# Side-Chain Substitutions in a Minibinder Against Csm2

The target is the CRISPR system Cms protein Csm2 from Desulfobacterales.

Target sequence: MRVADEIKAHFDKNKNHQFGDVPASTIVKWAESCKFKERQLTPTQMRRFYDAIRGVWDDPKMKNMADGDKLEEMFLARLIFLRPAFAGAVRKNKIPPAFKEIMDQSIQKVKKKKDMYKFVKFFEAIIQYAE

Starting binder sequence: MSEEEIDKMMKKIISKLNKDEFDKLISSLLSADKEEKKEKKEDYKEAVSEIDDDGDEDEEYKGLLKVFKRILKIVIEKLEKSLKS

All structures and binding effects here are predictions from computer-modelled interfaces, not measurements.

## 1. Mutant M9I+A47L

Incorporating M9I+A47L is predicted to reduce affinity sharply. In the starting design, our first incumbent, binder Met9 lies against target Glu73, and Ala47 of helix 3 sits against target Arg83 and Pro84. Leucine may crowd that site, but the mutant cannot be placed reliably on the target, so its contacts are unknown.

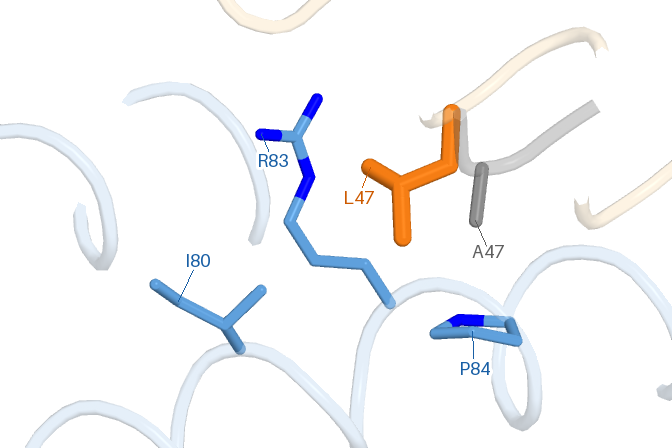
A47L near target Ile80, Arg83 and Pro84, with the old side chain gray, the new one orange and target residues blue. The close-ups each come from a single predicted structure, whose polar contacts are dashed; the text goes by what most predictions agree on, which may be fewer bonds.

## 2. Mutant M9F+L25Y+Y44L+I51M

Introduce M9F+L25Y+Y44L+I51M and what you get is a steep decline in predicted binding. The incumbent's Leu25 and Tyr44 both meet target Phe81, while Met9 touches target Glu73 and Ile51 touches Arg83. Rearranging the rings around Phe81 could spoil the hydrophobic fit, though no dependable complex emerges to show it. The incumbent stays.

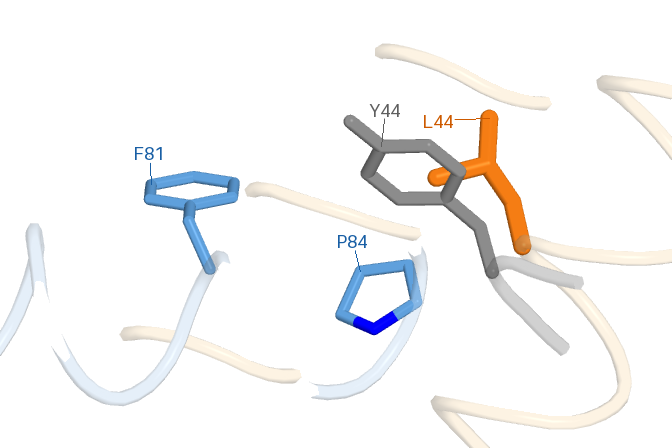
Y44L beside target Phe81 and Pro84.

## 3. Mutant F22L+L25W+F68M

Modelled binding by the F22L+L25W+F68M variant trails far behind the incumbent's. Binder Phe68 covers target Leu76, Ala77 and Ile80; methionine exchanges Leu76 for Phe81. Trp25 still meets Phe81, but Leu22 gives up a faint contact with it. Binder Tyr44 also loses Phe81, and Glu60 approaches the like-charged target Glu73. Together, the substitutions seem to shift the interface unfavorably.

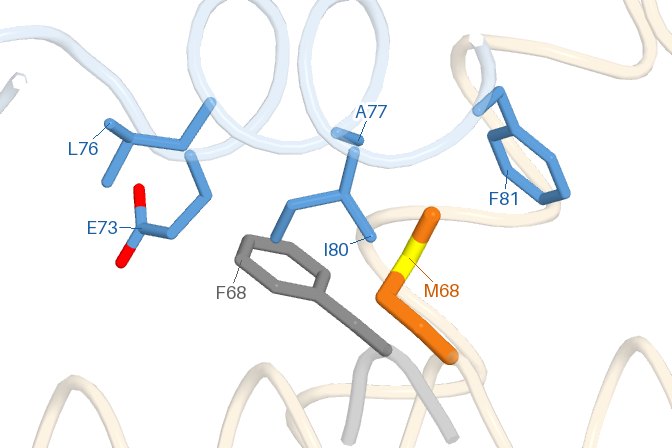
F68M with target Leu76, Ala77, Ile80 and Phe81.

## 4. Mutant D7E+K16Q+Y61E+F68L

Incorporating D7E+K16Q+Y61E+F68L is expected to lower affinity greatly. Binder Asp7 has no lasting target contact, but Lys16 forms a salt bridge with target Glu73, and Tyr61 leans on target Lys111. Leucine at 68 offers less nonpolar surface than phenylalanine, a possible cause that the uncertain model cannot confirm.

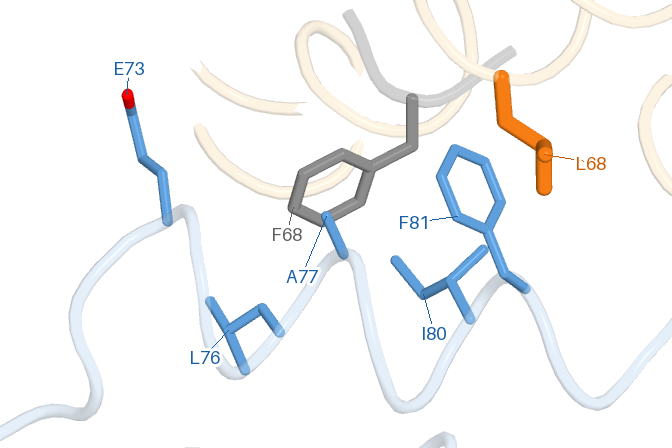
F68L near target Leu76, Ala77 and Ile80.

## 5. Mutant L17A+Y61K

Introduce L17A+Y61K and predicted binding falls steeply. Alanine removes most of the helix 1 side chain that meets target Met74 and Arg78, while lysine puts a positive charge in the loop facing target Lys111. Either could be costly, and no trustworthy arrangement is found to distinguish them.

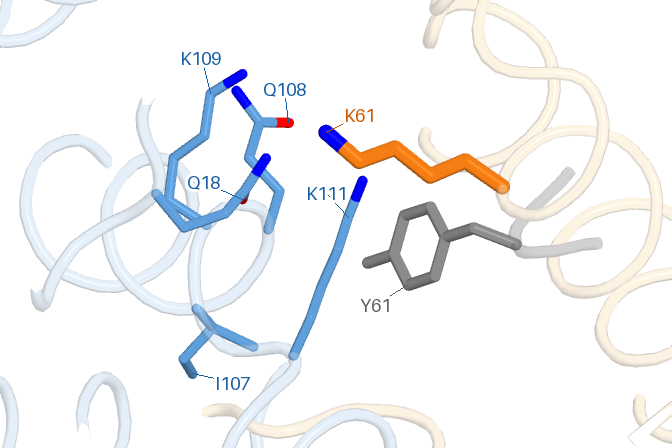
Y61K, overlaid on the earlier pose, near target Gln108, Lys109 and Lys111.

## 6. Mutant Y44M+I51Y+Y61N

Computed binding by the Y44M+I51Y+Y61N variant falls well short of the incumbent's. The binder loses the rings that rest on target Phe81 and Pro84 (Tyr44) and Lys111 (Tyr61), and gains a bulky one beside target Arg83. Poorer shape matching is plausible, but the mutant's position is unresolved.

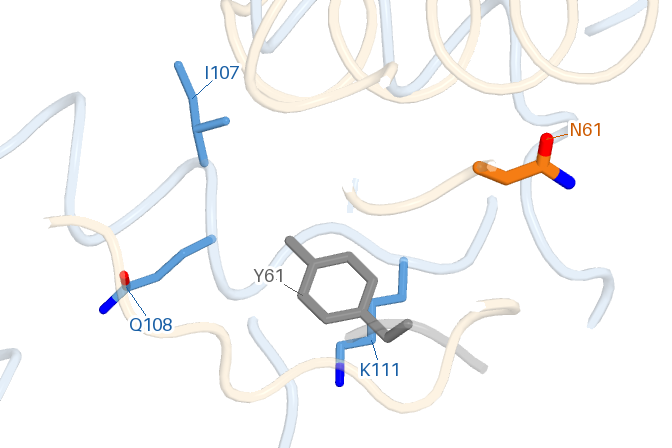
Y61N, overlaid on the earlier pose, near target Ile107, Gln108 and Lys111.

## 7. Mutant Y44R+L64I+L65P

Incorporating Y44R+L64I+L65P is predicted to weaken affinity severely, and no credible complex results. In helix 4, binder Leu64 touches target Glu73 and Leu65 grazes Ile80. Proline lacks the backbone hydrogen-bond donor a helix needs and may distort this segment. Arginine at 44 also brings charge to the nonpolar target Phe81 and Pro84.

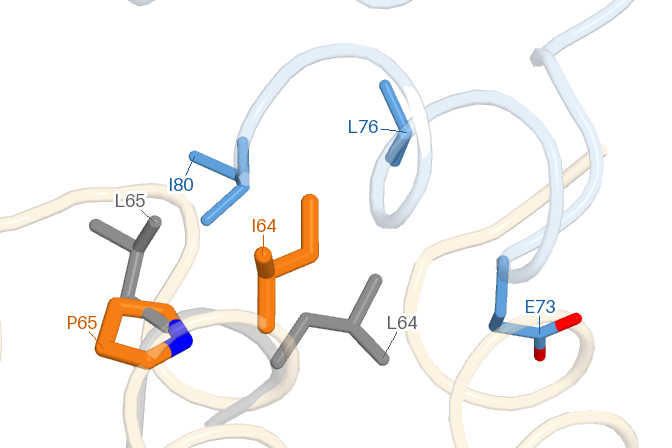
L64I+L65P, overlaid on the earlier pose, near target Glu73, Leu76 and Ile80.

## 8. Mutant F22W+D43E+I51H+D56E

Introduce F22W+D43E+I51H+D56E and the forecast is a large decline in binding. Binder Asp43 and Asp56 pair with target Arg91 and Lys111; glutamate keeps their charge but lengthens their reach. Trp22 adds bulk near target Phe81, and His51 adds polarity near Arg83. With no reliable model of the complex, the cause remains open.

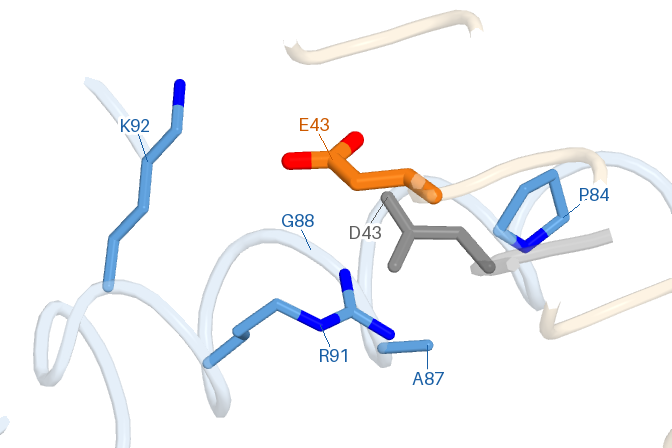
D43E beside target Pro84, Ala87, Gly88 and Arg91.

## 9. Mutant D54E+I71L

Predicted binding by the D54E+I71L variant surpasses that of the incumbent. Binder residue 54 makes no persistent target contact in either form. Leu71 meets target Phe81 as isoleucine did, and neighboring Leu72 gains target Pro84. Leucine and glutamate both favor helices more than the residues they replace, which may help seat the binder. This mutant becomes the incumbent.

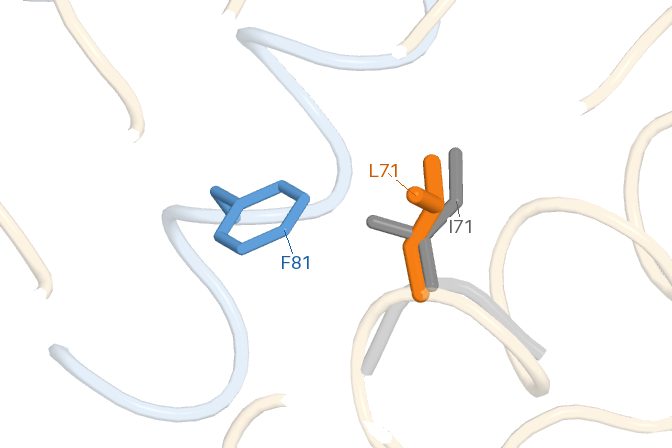
I71L against target Phe81.

## 10. Mutant K12N+E39W+Y44F+F68Y

Incorporating K12N+E39W+Y44F+F68Y is expected to cut affinity sharply. The incumbent's Lys12 and Glu39 form salt bridges with target Glu73 and Arg91, which neutral replacements cannot do. Residue 44 loses a hydroxyl near target Phe81, and residue 68 gains one at the nonpolar Leu76, Ala77 and Ile80. The model is too uncertain to apportion these effects.

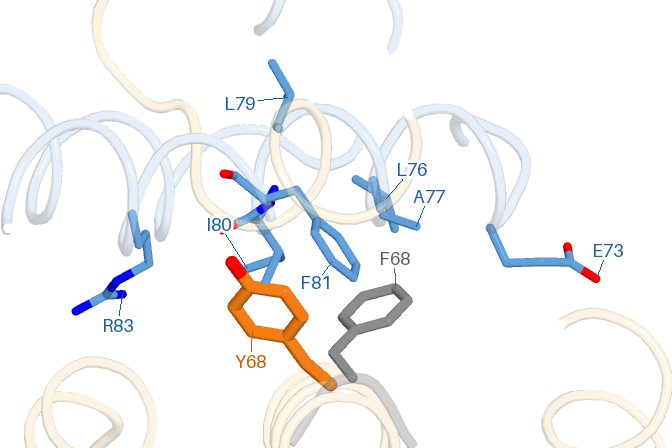
F68Y, overlaid on the earlier pose, near target Leu76, Ala77 and Ile80.

## 11. Mutant I26L+A47V

Introduce I26L+A47V and modelled binding drops far below the incumbent's. Binder Ile26 has no regular contact with the target, so any effect there would probably act through the binder's fold. Valine adds branching opposite target Arg83 and Pro84. The mutant finds no convincing placement, and contacts do not explain the loss.

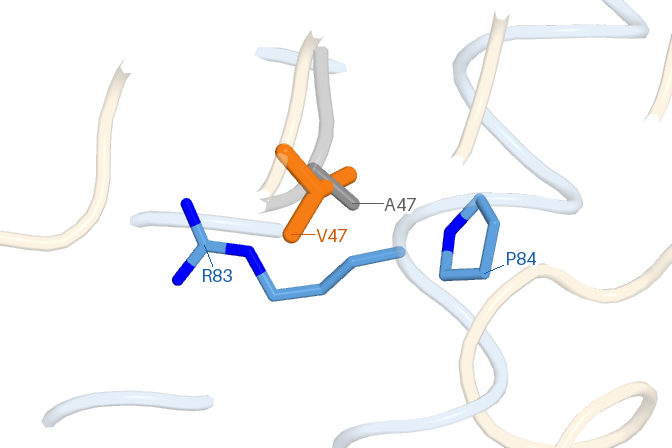
A47V, overlaid on the earlier pose, beside target Arg83 and Pro84.

## 12. Mutant M9R+K16Q+D20Y+E46L

Binding by the M9R+K16Q+D20Y+E46L variant is predicted to exceed the incumbent's. Binder Met9 and Asp20 have no stable target contacts in the incumbent. Arg9 now forms a salt bridge with target Glu73, while Tyr20 hydrogen-bonds to target Asp59 and lies across Met74 and Arg78. Binder Val75 also reaches target Phe81.

Gln16 keeps target Met74 but gives up a salt bridge with Glu72, and Leu46 trades one with target Lys100 for a light touch on Ala87. The gains apparently outweigh these losses, and all four substitutions enter the new incumbent.

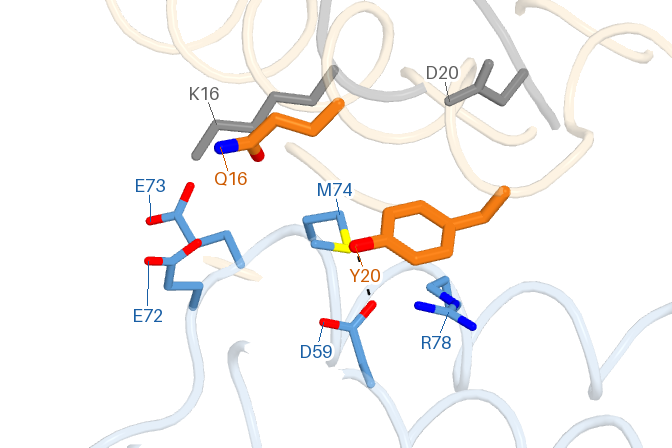
K16Q+D20Y with target Asp59, Glu72, Met74 and Arg78.

## 13. Mutant A47V+D58N+Y61E

Incorporating A47V+D58N+Y61E is predicted to leave affinity about the same. Binder Val47 keeps target Arg83 and Pro84, although Ile51 loses target Ile80 and Arg83. Glu61 replaces tyrosine's contact with target Lys111 by a salt bridge, and residue 58 remains unengaged. Valine and glutamate, both present in earlier poor mutants, are thus tolerated in this setting. The incumbent stays.

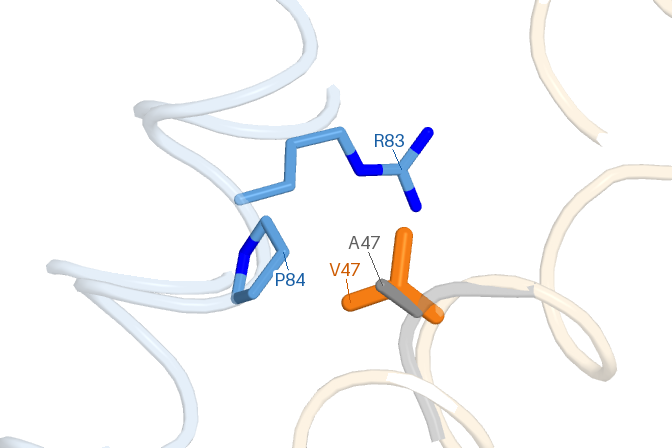
A47V against target Arg83 and Pro84.

## 14. Mutant Y20F+D43G+E60K

Introduce Y20F+D43G+E60K and the prediction is much weaker binding, without a well-defined complex. Phenylalanine lacks the hydroxyl for hydrogen bonding to target Asp59. Glycine cannot pair with target Arg91 and may loosen helix 3, while Lys60 reverses the charge that paired with target Lys70. Any of these could contribute.

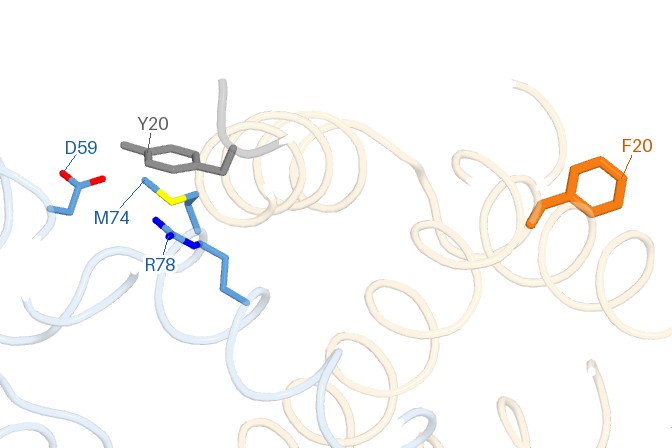
Y20F, overlaid on the earlier pose, near target Asp59, Met74 and Arg78.

## 15. Mutant D58N+L72N

Computed binding by the D58N+L72N variant lags far behind the incumbent's. Binder Leu72 spans target Ile80, Phe81 and Pro84, whereas asparagine retains only Phe81. Binder Tyr20 also loses its hydrogen bond to target Asp59 and its hold on Met74 and Arg78. Since Asn58 stays off the target and was tolerated in mutant 13, the likelier cause is a polar amide on a hydrophobic patch.

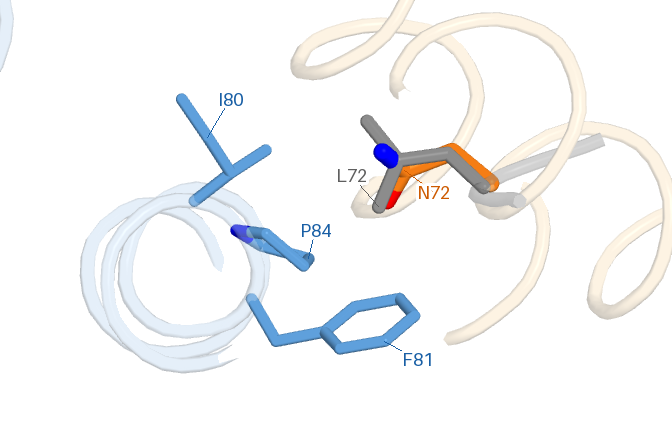
L72N beside target Ile80, Phe81 and Pro84.

## 16. Mutant D7E+A47V+G55I

Incorporating D7E+A47V+G55I is predicted to boost affinity. Binder Val47 again meets target Arg83 and Pro84, while residues 7 and 55 make no sustained target contact before or after. Binder Ile51 loses target Ile80 and Arg83, and Glu60 loses its salt bridge with target Lys70, so contacts do not explain the gain. Replacing flexible Gly55 may steady helix 3. This mutant becomes the incumbent.

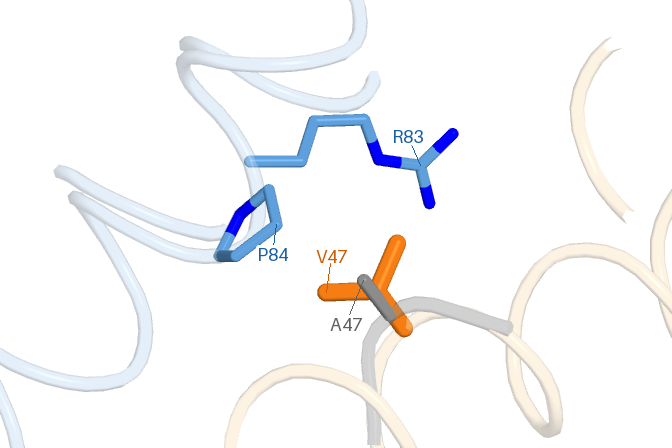
A47V with target Arg83 and Pro84.

## 17. Mutant R9K+E50V+E54R+L71I

Introduce R9K+E50V+E54R+L71I and expected binding declines steeply. Binder Lys9 preserves the salt bridge with target Glu73, and Ile71 still meets target Phe81, although Leu25 loses it. In the incumbent, Glu50 pairs with target Arg83 and Lys100, and Glu54 now pairs with Arg83 too. Val50 merely brushes Arg83; Arg54 keeps a hydrogen bond to target Gln108 but approaches the positive Lys109. Lost charge complementarity probably outweighs a new salt bridge from binder Asp58 to target Lys111.

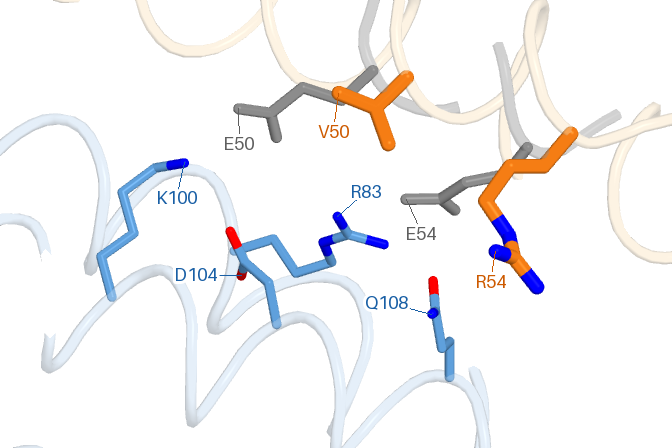
E54R+E50V with target Arg83, Lys100, Asp104 and Gln108.

## The resulting design

Mutant 16 is the best design overall, with a confidently modelled interface and predicted binding far better than at the start. It carries D7E+M9R+K16Q+D20Y+E46L+A47V+D54E+G55I+I71L.

Final binder sequence: MSEEEIEKRMKKIISQLNKYEFDKLISSLLSADKEEKKEKKEDYKLVVSEIDDEIDEDEEYKGLLKVFKRLLKIVIEKLEKSLKS

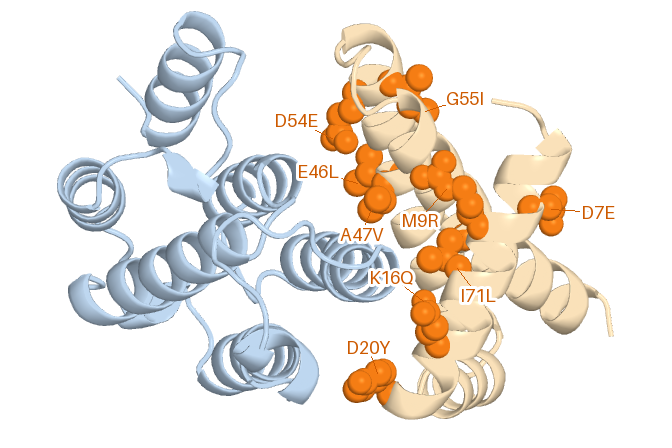
The final complex, with the target pale blue, the binder pale orange and side chains that differ from the start as orange spheres.

## What the target wants

Because substitutions always came in groups, preferences at single positions are inferences. The predictions favor a hydrophobic center around target Phe81, supplied by binder Phe22, Leu25, Tyr44, Leu71, Leu72 and Val75. Binder Phe68 covers the adjoining Leu76, Ala77 and Ile80, and a compact Val47 fits against Arg83 and Pro84. Every mutant altering Tyr44 or Phe68 fares much worse.

Around this center, the models favor matched polar chemistry. On helix 1, a positive residue at 9 pairs with target Glu73, while Leu17 and Tyr20 cover Met74 and Arg78, the tyrosine also hydrogen-bonding to Asp59. On helix 3, acids at 39 and 43 face target Arg91, and those at 50 and 54 face Arg83, with Glu50 also reaching Lys100. Binder position 61 can meet target Lys111 with tyrosine or glutamate.

The predictions argue against polar residues at 72, proline or added glycine within the contacting helices, and removing or reversing the acids that face the target's Arg83 and Arg91.